User: A phenylalanine sits in the C-terminal tail of my target, the phosphocarrier protein NPr from Lentisphaerota. How does this antibody Fv meet it?

Target: MVTKQTTVRNAYGIHCRPSGVIAKAAQGYDGKIEIKGPDGATAHPGSVLALLGLALTCGDTVQVTVEGPNEETMCNRLIELFEANFDFQR

Starting Fv: VH: QVQLVQSGAEVKKPGASVKVSCKASGYTFTDYPIHWVRQAPGQGLEWMGYIITYSGFTKYAQNFQDRVTMTRDTSISTAYMELSRLRSDDTAVYYCARSLSYFYKYTGMDYWGQGTTVTVSS VL: DIVMSQSPSSLSASVGDRVTITCKSSQSLALSVSKINVLAWYQQKPGKSPKLLIYWASKLQSGVPDRFSGSGSGTDFTLTISSLQPEDFATYYCQQSYILFTFGQGTKLEIK

Predicted structure:
């Protein structure tokens, strides 16, 4: 089991588009993933609606916990997505 | 080569608006965000906001949120910054600057316009 | 908001001197996986536009002389000029791009 933290860096937070990218990255993972927001609310990243419900904004701390195959790699991938600047992506 | 050429100096009265242009050449305009940065006399650099040139998406610094509008015209590779309800402390040089569009490889503002002096005086 | 603090605010030096300018951020600028520090250094001469010198804390921009170097990580960063030249007398700014964009207040480097 691996747990890592980062800061949401996208100017408008984790809105619909970032949530879709994150959910797709977690799709089909043969293990457990938990996303925890700054108020302690949790979500599974496979649900865009659940991610949106965390209401993550720029500057918020997010915690990612992964348990399963290649858990370090999956955790790192999700951490990179939560701290990405999606507005600069074409 | 990459070049950003800005419109000429402006003298304005308090309460007016100013619109500064920034014409890009030597690269694909829609591939790179344009930032606006100002510098009051004897002061440091102040980031005002950016525009994503291909989509028109903008983000403004908090201090300018209610007074600044950034636009672009992709047909002439030109970005615009309009600042309304001018006051004397808006007297500054206004720069446009290009940045890389990679969300994980942002490297700073690599090319800058020559600057546009805006003087606000009563 | 990330606050960027430079020191000193100004300094005087002679041609040939080694000069060090520091920049401190109110929070870490390091990306969590790559460990890249998203900090840039700019040079500005009087009446001129800023010029990008260093990005990612330590990467030299194309066309910048190698007497310029950047170092540091997390919250503490340093710009070094190894042997000061006449054209290096300018104001220097650090800039974070971790959350939006913030410049330091600047460091004016003057001839002694």
């Amino acid at each position: 089991m691996v747990t890592k933290q980062t800061t949401v860096r996208n100017a408008y937070g984790i809105h619909c588009r970032p949530s879709g990218v994150i959910a797709k990255a977690a799709q089909g993972y043969d293990g457990k993933i938990e996303i925890k927001g700054p108020d302690g609310a949790t979500a599974h990243p496979g649900s865009v609606l659940a991610l949106l419900g965390l209401a993550l904004t720029c500057g918020d701390t997010v915690q990612v916990t992964v348990e399963g195959p290649n858990e370090e790699t999956m955790c790192n991938r999700l951490i990179e997505l939560f701290e990405a600047n999606f507005d600069f992506q074409r | 080569q990459v070049q950003l050429v800005q419109s000429g100096a402006e003298v304005k009265k308090p309460g007016a608006s100013v619109k500064v242009s920034c014409k890009a050449s030597g690269y694909t305009f829609t591939d790179y965000p344009i930032h606006w940065v100002r510098q009051a006399p004897g002061q440091g650099l102040e980031w005002m906001g950016y525009i994503i040139t291909y989509s028109g998406f903008t983000k403004y610094a908090q201090n300018f949120q209610d007074r600044v509008t950034m636009t672009r015209d992709t047909s002439i590779s030109t970005a615009y910054m309009e600042l309304s309800r001018l006051r004397s402390d808006d007297t500054a040089v206004y720069y446009c600057a290009r940045s890389l569009s990679y969300f994980y490889k942002y490297t700073g503002m690599d090319y800058w316009g020559q600057g546009t002096t805006v003087t606000v005086s009563s | 908001d990330i606050v960027m603090s430079q020191s000193p605010s100004s300094l005087s030096a002679s041609v040939g001197d080694r000069v060090t300018i520091t920049c401190k951020s109110s929070q870490s600028l390091a990306l969590s996986v790559s460990k890249i520090n998203v900090l840039a250094w700019y040079q500005q001469k009087p009446g001129k536009s800023p010029k990008l010198l260093i990005y990612w804390a330590s990467k030299l921009q194309s066309g910048v002389p190698d007497r310029f170097s950047g170092s540091g990580s997390g919250t503490d960063f340093t710009l070094t000029i190894s042997s000061l030249q006449p054209e290096d007398f300018a104001t220097y700014y650090c800039q974070q791009s971790y959350i939006l964009f913030t410049f330091g207040q600047g460091t004016k480097l003057e001839i002694k």

Advisor: That residue, F88, lies among H:P33, H:Y50, H:I52, H:Y106 and L:F101. Nearby, H:D31 forms a salt bridge with R90, while the light chain covers R9 and the helix bearing E80 and E83. H: and L: mark the binder's heavy and light chains, unprefixed residues are the target's, and numbering is sequential along each chain. Every structure and outcome here is computed, with no laboratory measurement.

User: Do H:F103H and L:I99T make this Fv a weaker binder?

Advisor: Yes, far weaker in the prediction. In the parent, meaning the best design so far, H:F103 rests against A84 and Q89, and L:I99 against T7. Both replacements are more polar, but the variant cannot be placed reliably, so contacts cannot explain the loss.

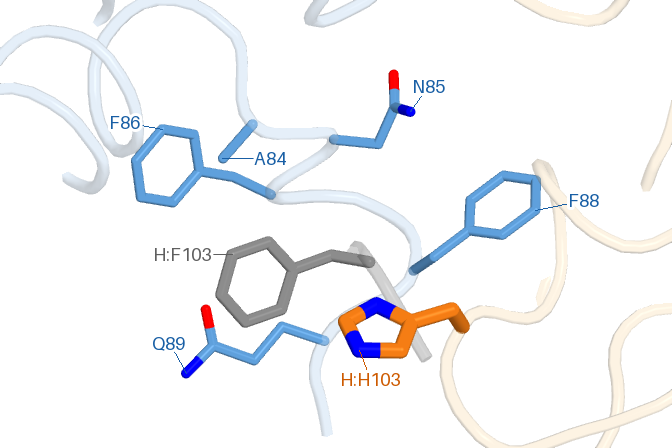
H:F103H overlaid on the parent's pose near A84, F88 and Q89, with the old side chain gray, the new one orange and target residues blue. In every panel, a dashed line is a polar contact in that particular model; a bond that most other predictions lack is treated as absent in the text.

User: Should I expect H:I52N with H:Y54D to boost binding?

Advisor: Yes, a boost is predicted, and this becomes the parent. H:N52 shifts its contact from F88 to Q89, while H:D54 gives up R90 and only grazes Q89. The backbones of H:T30 and H:T53 gain hydrogen bonds to Q89, and H:P33 meets it too. Smaller side chains may let that glutamine settle closer.

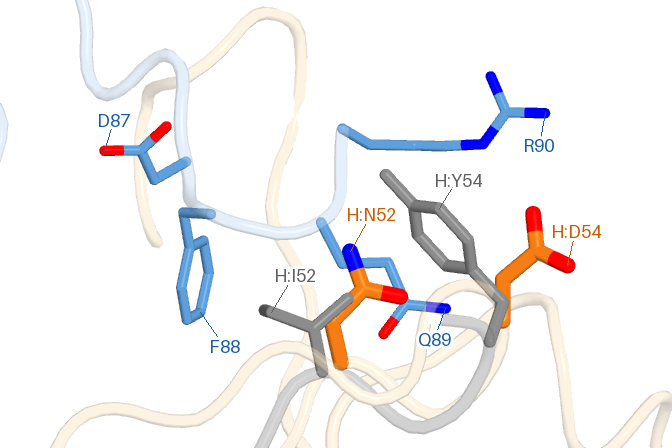
H:I52N and H:Y54D beside D87, F88, Q89 and R90.

User: Does the Fv bind better with L:L31N?

Advisor: No, it is predicted to bind far worse. L:L31 lies against R9 and E83, and with asparagine no dependable binding mode emerges. The leucine probably covers the hydrocarbon stems of these charged residues, which a short polar amide would do poorly.

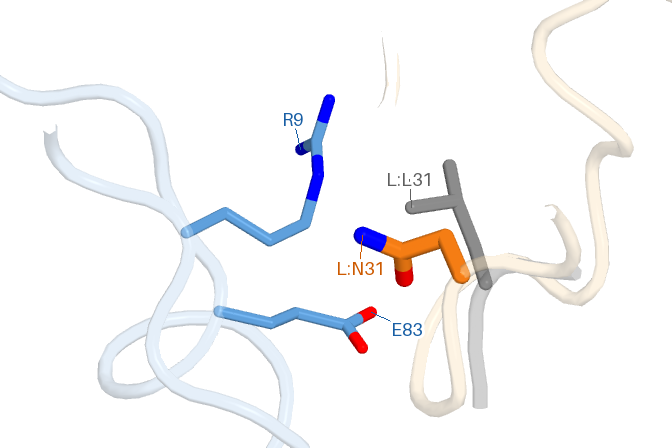
L:L31N overlaid on the parent's pose, with R9 and E83.

User: Does the L:L31F variant bind less well than the parent?

Advisor: Yes, less well, as modelled. Phenylalanine keeps both R9 and E83, and H:S101 gains contact with F88, so the contacts alone do not explain the decline. Hydrophobicity seems to preserve the arrangement, with leucine's shape fitting better than a ring.

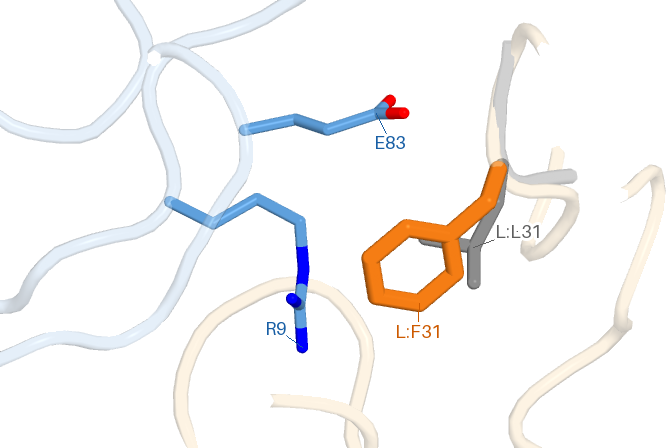
L:L31F beside R9 and E83.

User: True or false: H:D54Y, H:Y106S and L:V38L together weaken binding.

Advisor: False, predicted binding strengthens, and all three are carried forward. The restored H:Y54 leans on R90 again, H:S106 lacks the tyrosine's contact with F88, and L:L38 brushes R9 as valine does. The hydrogen bonds from H:T30 and H:T53 to Q89 disappear. With these losses, the source of the gain is unclear.

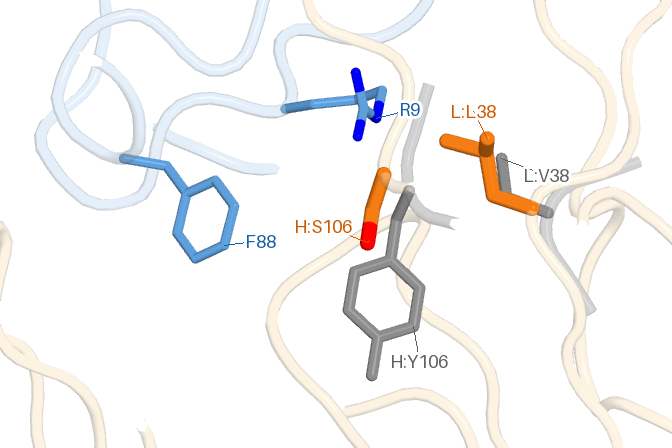
H:Y106S and L:V38L with R9 and F88.

User: What happens to affinity when H:Y54D is introduced alone?

Advisor: Predicted affinity holds about steady, so the parent keeps tyrosine. Contact with R90 again gives way to a glancing touch on Q89. This suggests that the choice between these two residues matters little, and that the earlier gains owe more to the accompanying substitutions.

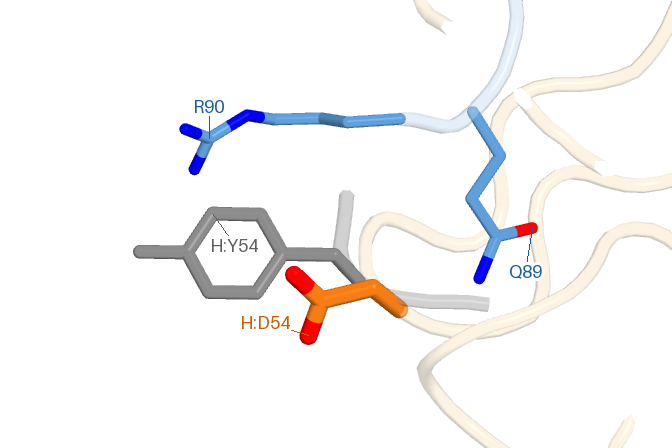
H:Y54D beside Q89 and R90.

User: Do H:N52S, H:S101V and L:L31P make it a weaker binder?

Advisor: Yes, much weaker by prediction. In the parent, H:N52 hydrogen-bonds to the D87 backbone, H:S101 touches F88 and Q89, and L:L31 covers R9 and E83. The variant has no trustworthy placement. Serine might fall short, valine might crowd the tail, or proline might distort its loop.

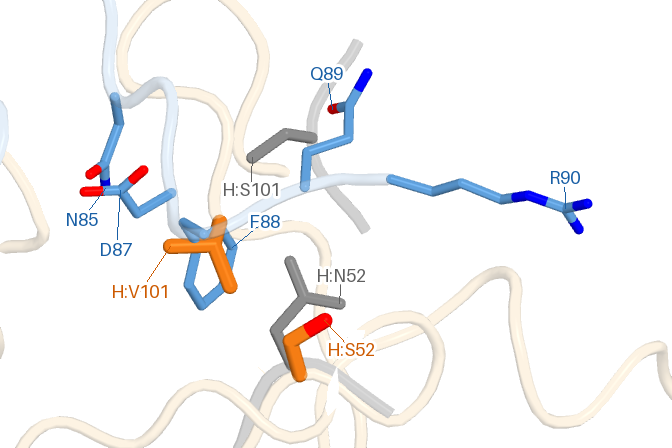
H:N52S and H:S101V overlaid on the parent's pose near D87, F88 and Q89.

User: Should I expect a boost from H:N52S with L:L31F?

Advisor: No, expect a steep decline. The parent's bond to D87 and its contacts with R9 and E83 are both at stake, and the modelled complex becomes uncertain. L:L31F alone costs less in an earlier parent, so losing the asparagine probably adds harm.

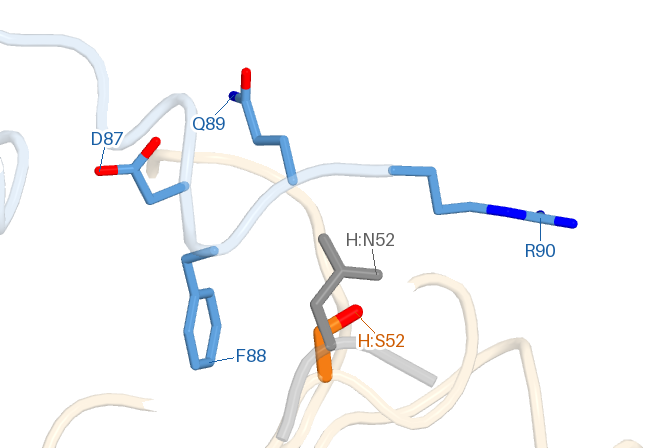
H:N52S with D87, F88, Q89 and R90.

User: Does it bind better with H:Y104N, L:L31N and L:V33K?

Advisor: No, far worse, according to the prediction. The parent's H:Y104 lies against A84 and F86 and bonds to R9 through its backbone, while L:V33 meets N76, I79 and E80. No reliable complex shows the replacements' contacts. Since L:L31N is very damaging alone, this round says little about the other two.

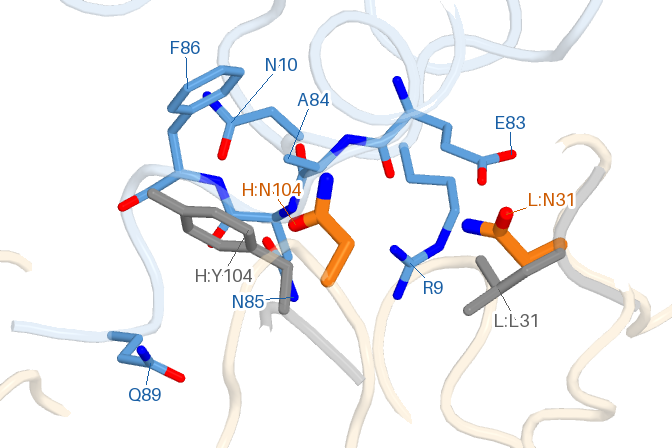
H:Y104N and L:L31N overlaid on the parent's pose near R9, E83, A84 and F86.

User: Does the H:L100W variant bind less well than the parent?

Advisor: No, it is predicted to bind better and becomes the parent. Leucine has no consistent target contact, whereas tryptophan reaches Q89. The broad indole plausibly gives the glutamine a surface to lie against.

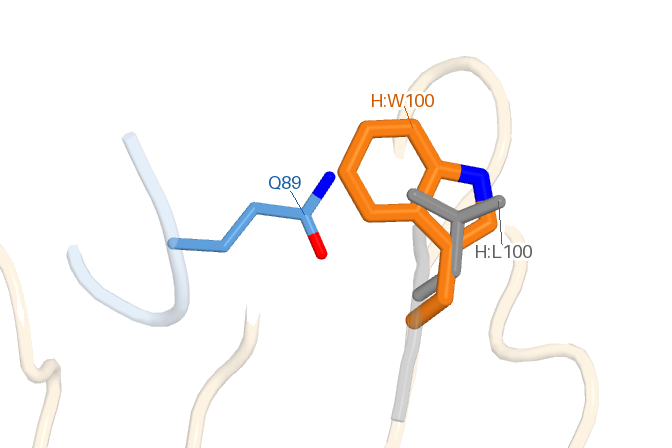
H:L100W beside Q89.

User: True or false: H:F57Y with L:V33Y makes the binder weaker.

Advisor: True, modelled binding weakens. H:Y57 keeps D87 but loses Y12. L:Y33 keeps N76 and E80 but loses I79, although L:S32 gains a hydrogen bond to the Q5 backbone. Each tyrosine gives up a largely nonpolar partner, so either could be responsible.

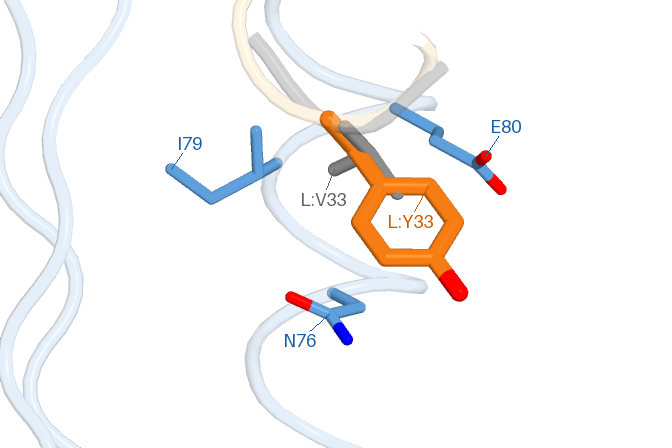
L:V33Y with N76, I79 and E80.

User: What happens to affinity with H:F57I, H:Y102E and H:F103K?

Advisor: Computed affinity rises, and all three join the parent. H:I57 retains the phenylalanine's contacts with Y12 and D87. The other two positions have no persistent target contact just before or after the change, but neighbouring H:S101 gains a hydrogen bond to N85. The loop may adjust indirectly, and no single substitution can take the credit.

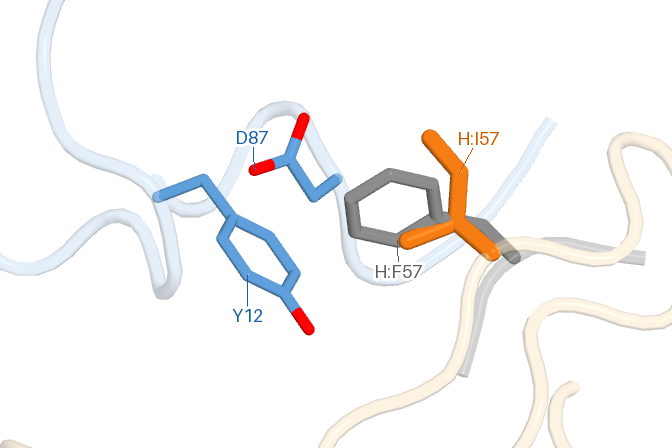
H:F57I beside Y12 and D87.

User: Do H:K59I, H:S106Q and L:L31Y make it a weaker binder?

Advisor: Yes, weaker, as predicted. H:I59 keeps A11 and Y12, and H:Q106 trades a hydrogen bond with N85 for one with R9, also touching F88. L:Y31 leaves R9, keeps E83 and bonds to the E80 backbone, while L:Y98 gains E83. However, H:I57 loses Y12 and H:S101 loses its bonds to N85 and Q89. The new contacts apparently fail to repay those displaced.

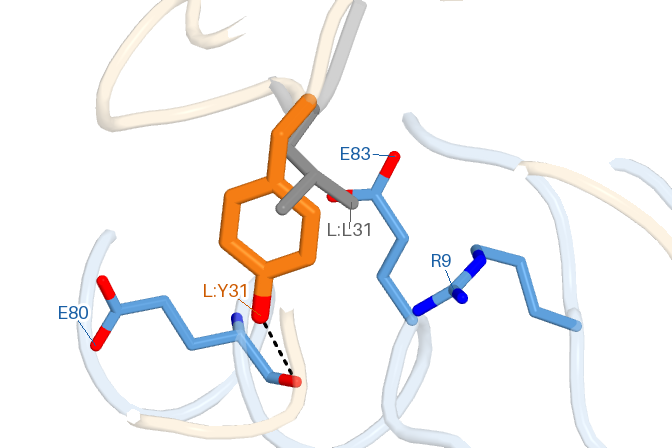
L:L31Y with R9, E80 and E83.

User: Should I expect H:Y50H, H:Y54K and L:I99Q to boost binding?

Advisor: No, a large decline is expected. H:H50 still meets F88, but H:K54 loses R90, and L:Q99 leaves R9 to skim T7, C58 and G59. R90 forfeits its salt bridge with H:D31 and meets H:Y32 and H:W100 instead. H:I57 also loses D87, and H:K59 loses Y12. The new lysine may repel R90, though this round cannot isolate that.

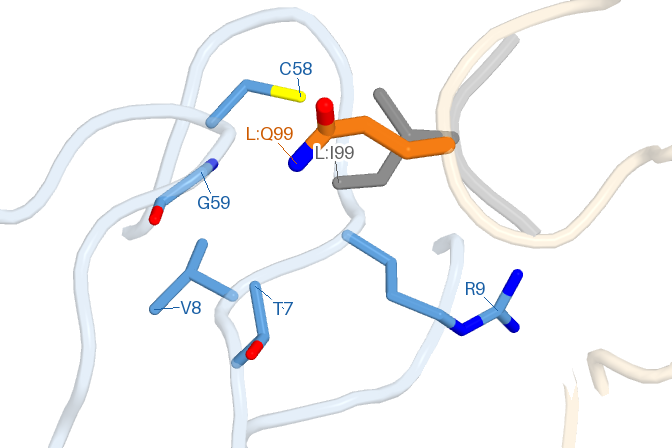
L:I99Q near T7, R9, C58 and G59.

User: Does it bind better with H:N52S, L:L31G and L:S32T?

Advisor: No, computed binding is far worse. In the parent, H:N52 engages D87, F88 and Q89, L:L31 covers R9 and E83, and L:S32 hydrogen-bonds to T6 and E83. The variant's placement is unresolved. Glycine removes the leucine's packing surface, a plausible cost, but threonine's own effect is unknown.

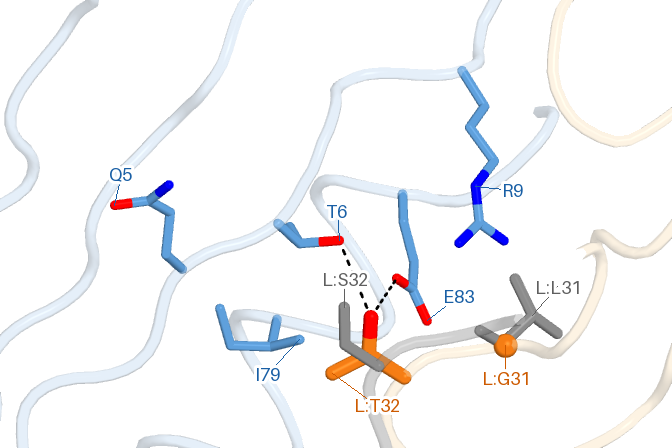
L:S32T and L:L31G near T6, R9 and E83.

User: Does the variant with H:T58I, L:V33W and L:L38W bind less well than the parent?

Advisor: Yes, far less well in the model. H:I58 preserves the backbone hydrogen bond to Y12. L:W33 keeps I79 and E80 but loses N76, and L:W38 presses on R9, which leucine only brushes. Across the interface, H:N52 stops packing against F88 and Q89, and H:P33 loses Q89. The bulky rings may tilt the target away from the heavy chain.

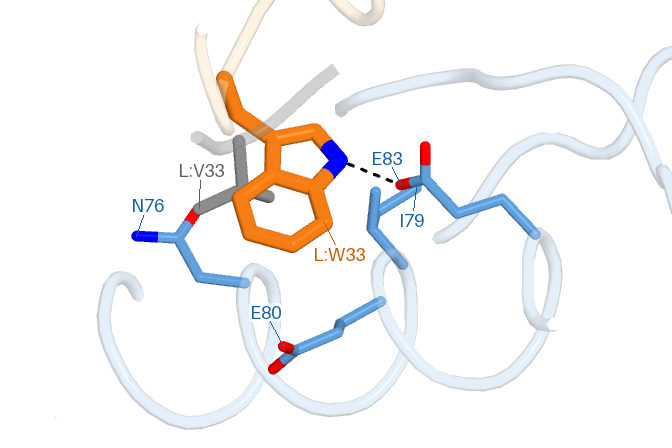
L:V33W with N76, I79, E80 and E83.

User: Which design comes out best overall?

Advisor: The current parent, which is predicted to bind far better than the start. It carries H:I52N, H:F57I, H:L100W, H:Y102E, H:F103K, H:Y106S and L:V38L.

Final Fv: VH: QVQLVQSGAEVKKPGASVKVSCKASGYTFTDYPIHWVRQAPGQGLEWMGYINTYSGITKYAQNFQDRVTMTRDTSISTAYMELSRLRSDDTAVYYCARSWSEKYKSTGMDYWGQGTTVTVSS VL: DIVMSQSPSSLSASVGDRVTITCKSSQSLALSVSKINLLAWYQQKPGKSPKLLIYWASKLQSGVPDRFSGSGSGTDFTLTISSLQPEDFATYYCQQSYILFTFGQGTKLEIK

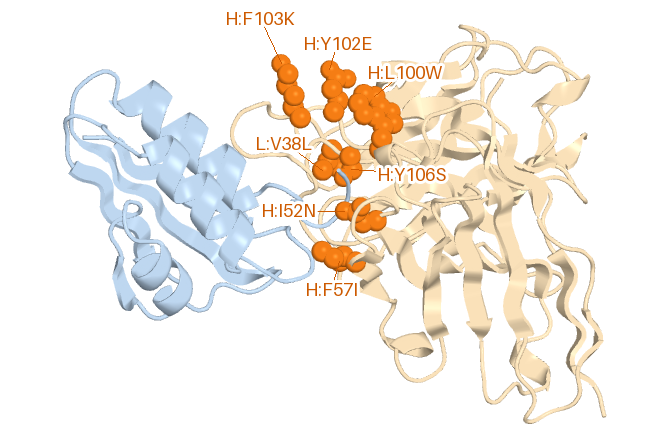
The whole final complex, with the target pale blue, the binder pale orange and side chains that differ from the start as orange spheres.

User: What does this target want from a binder?

Advisor: The predictions favor holding two patches together. At the tail, F88 sits among the rings of H:P33, H:H35, H:Y50 and L:F101. Small polar side chains supply hydrogen bonds around it: H:N52 to the D87 backbone, and H:S101 and H:S106 to N85. Acidic H:D31 pairs with R90, and nonpolar H:I57 meets Y12. Tryptophan is favored at H:100, although its Q89 contact is not evident in the final complex.

At R9 and the helix, the predictions favor modestly sized side chains: leucine at L:31, most clearly, with valine at L:33 and a hydrogen-bonding serine at L:32. The backbones of H:Y104, L:S97 and L:Y98 also hold R9.

They disfavor asparagine or phenylalanine at L:31. On the weaker evidence of combined substitutions, they also argue against aromatic bulk at L:33, serine at H:52 and polar replacements for L:I99.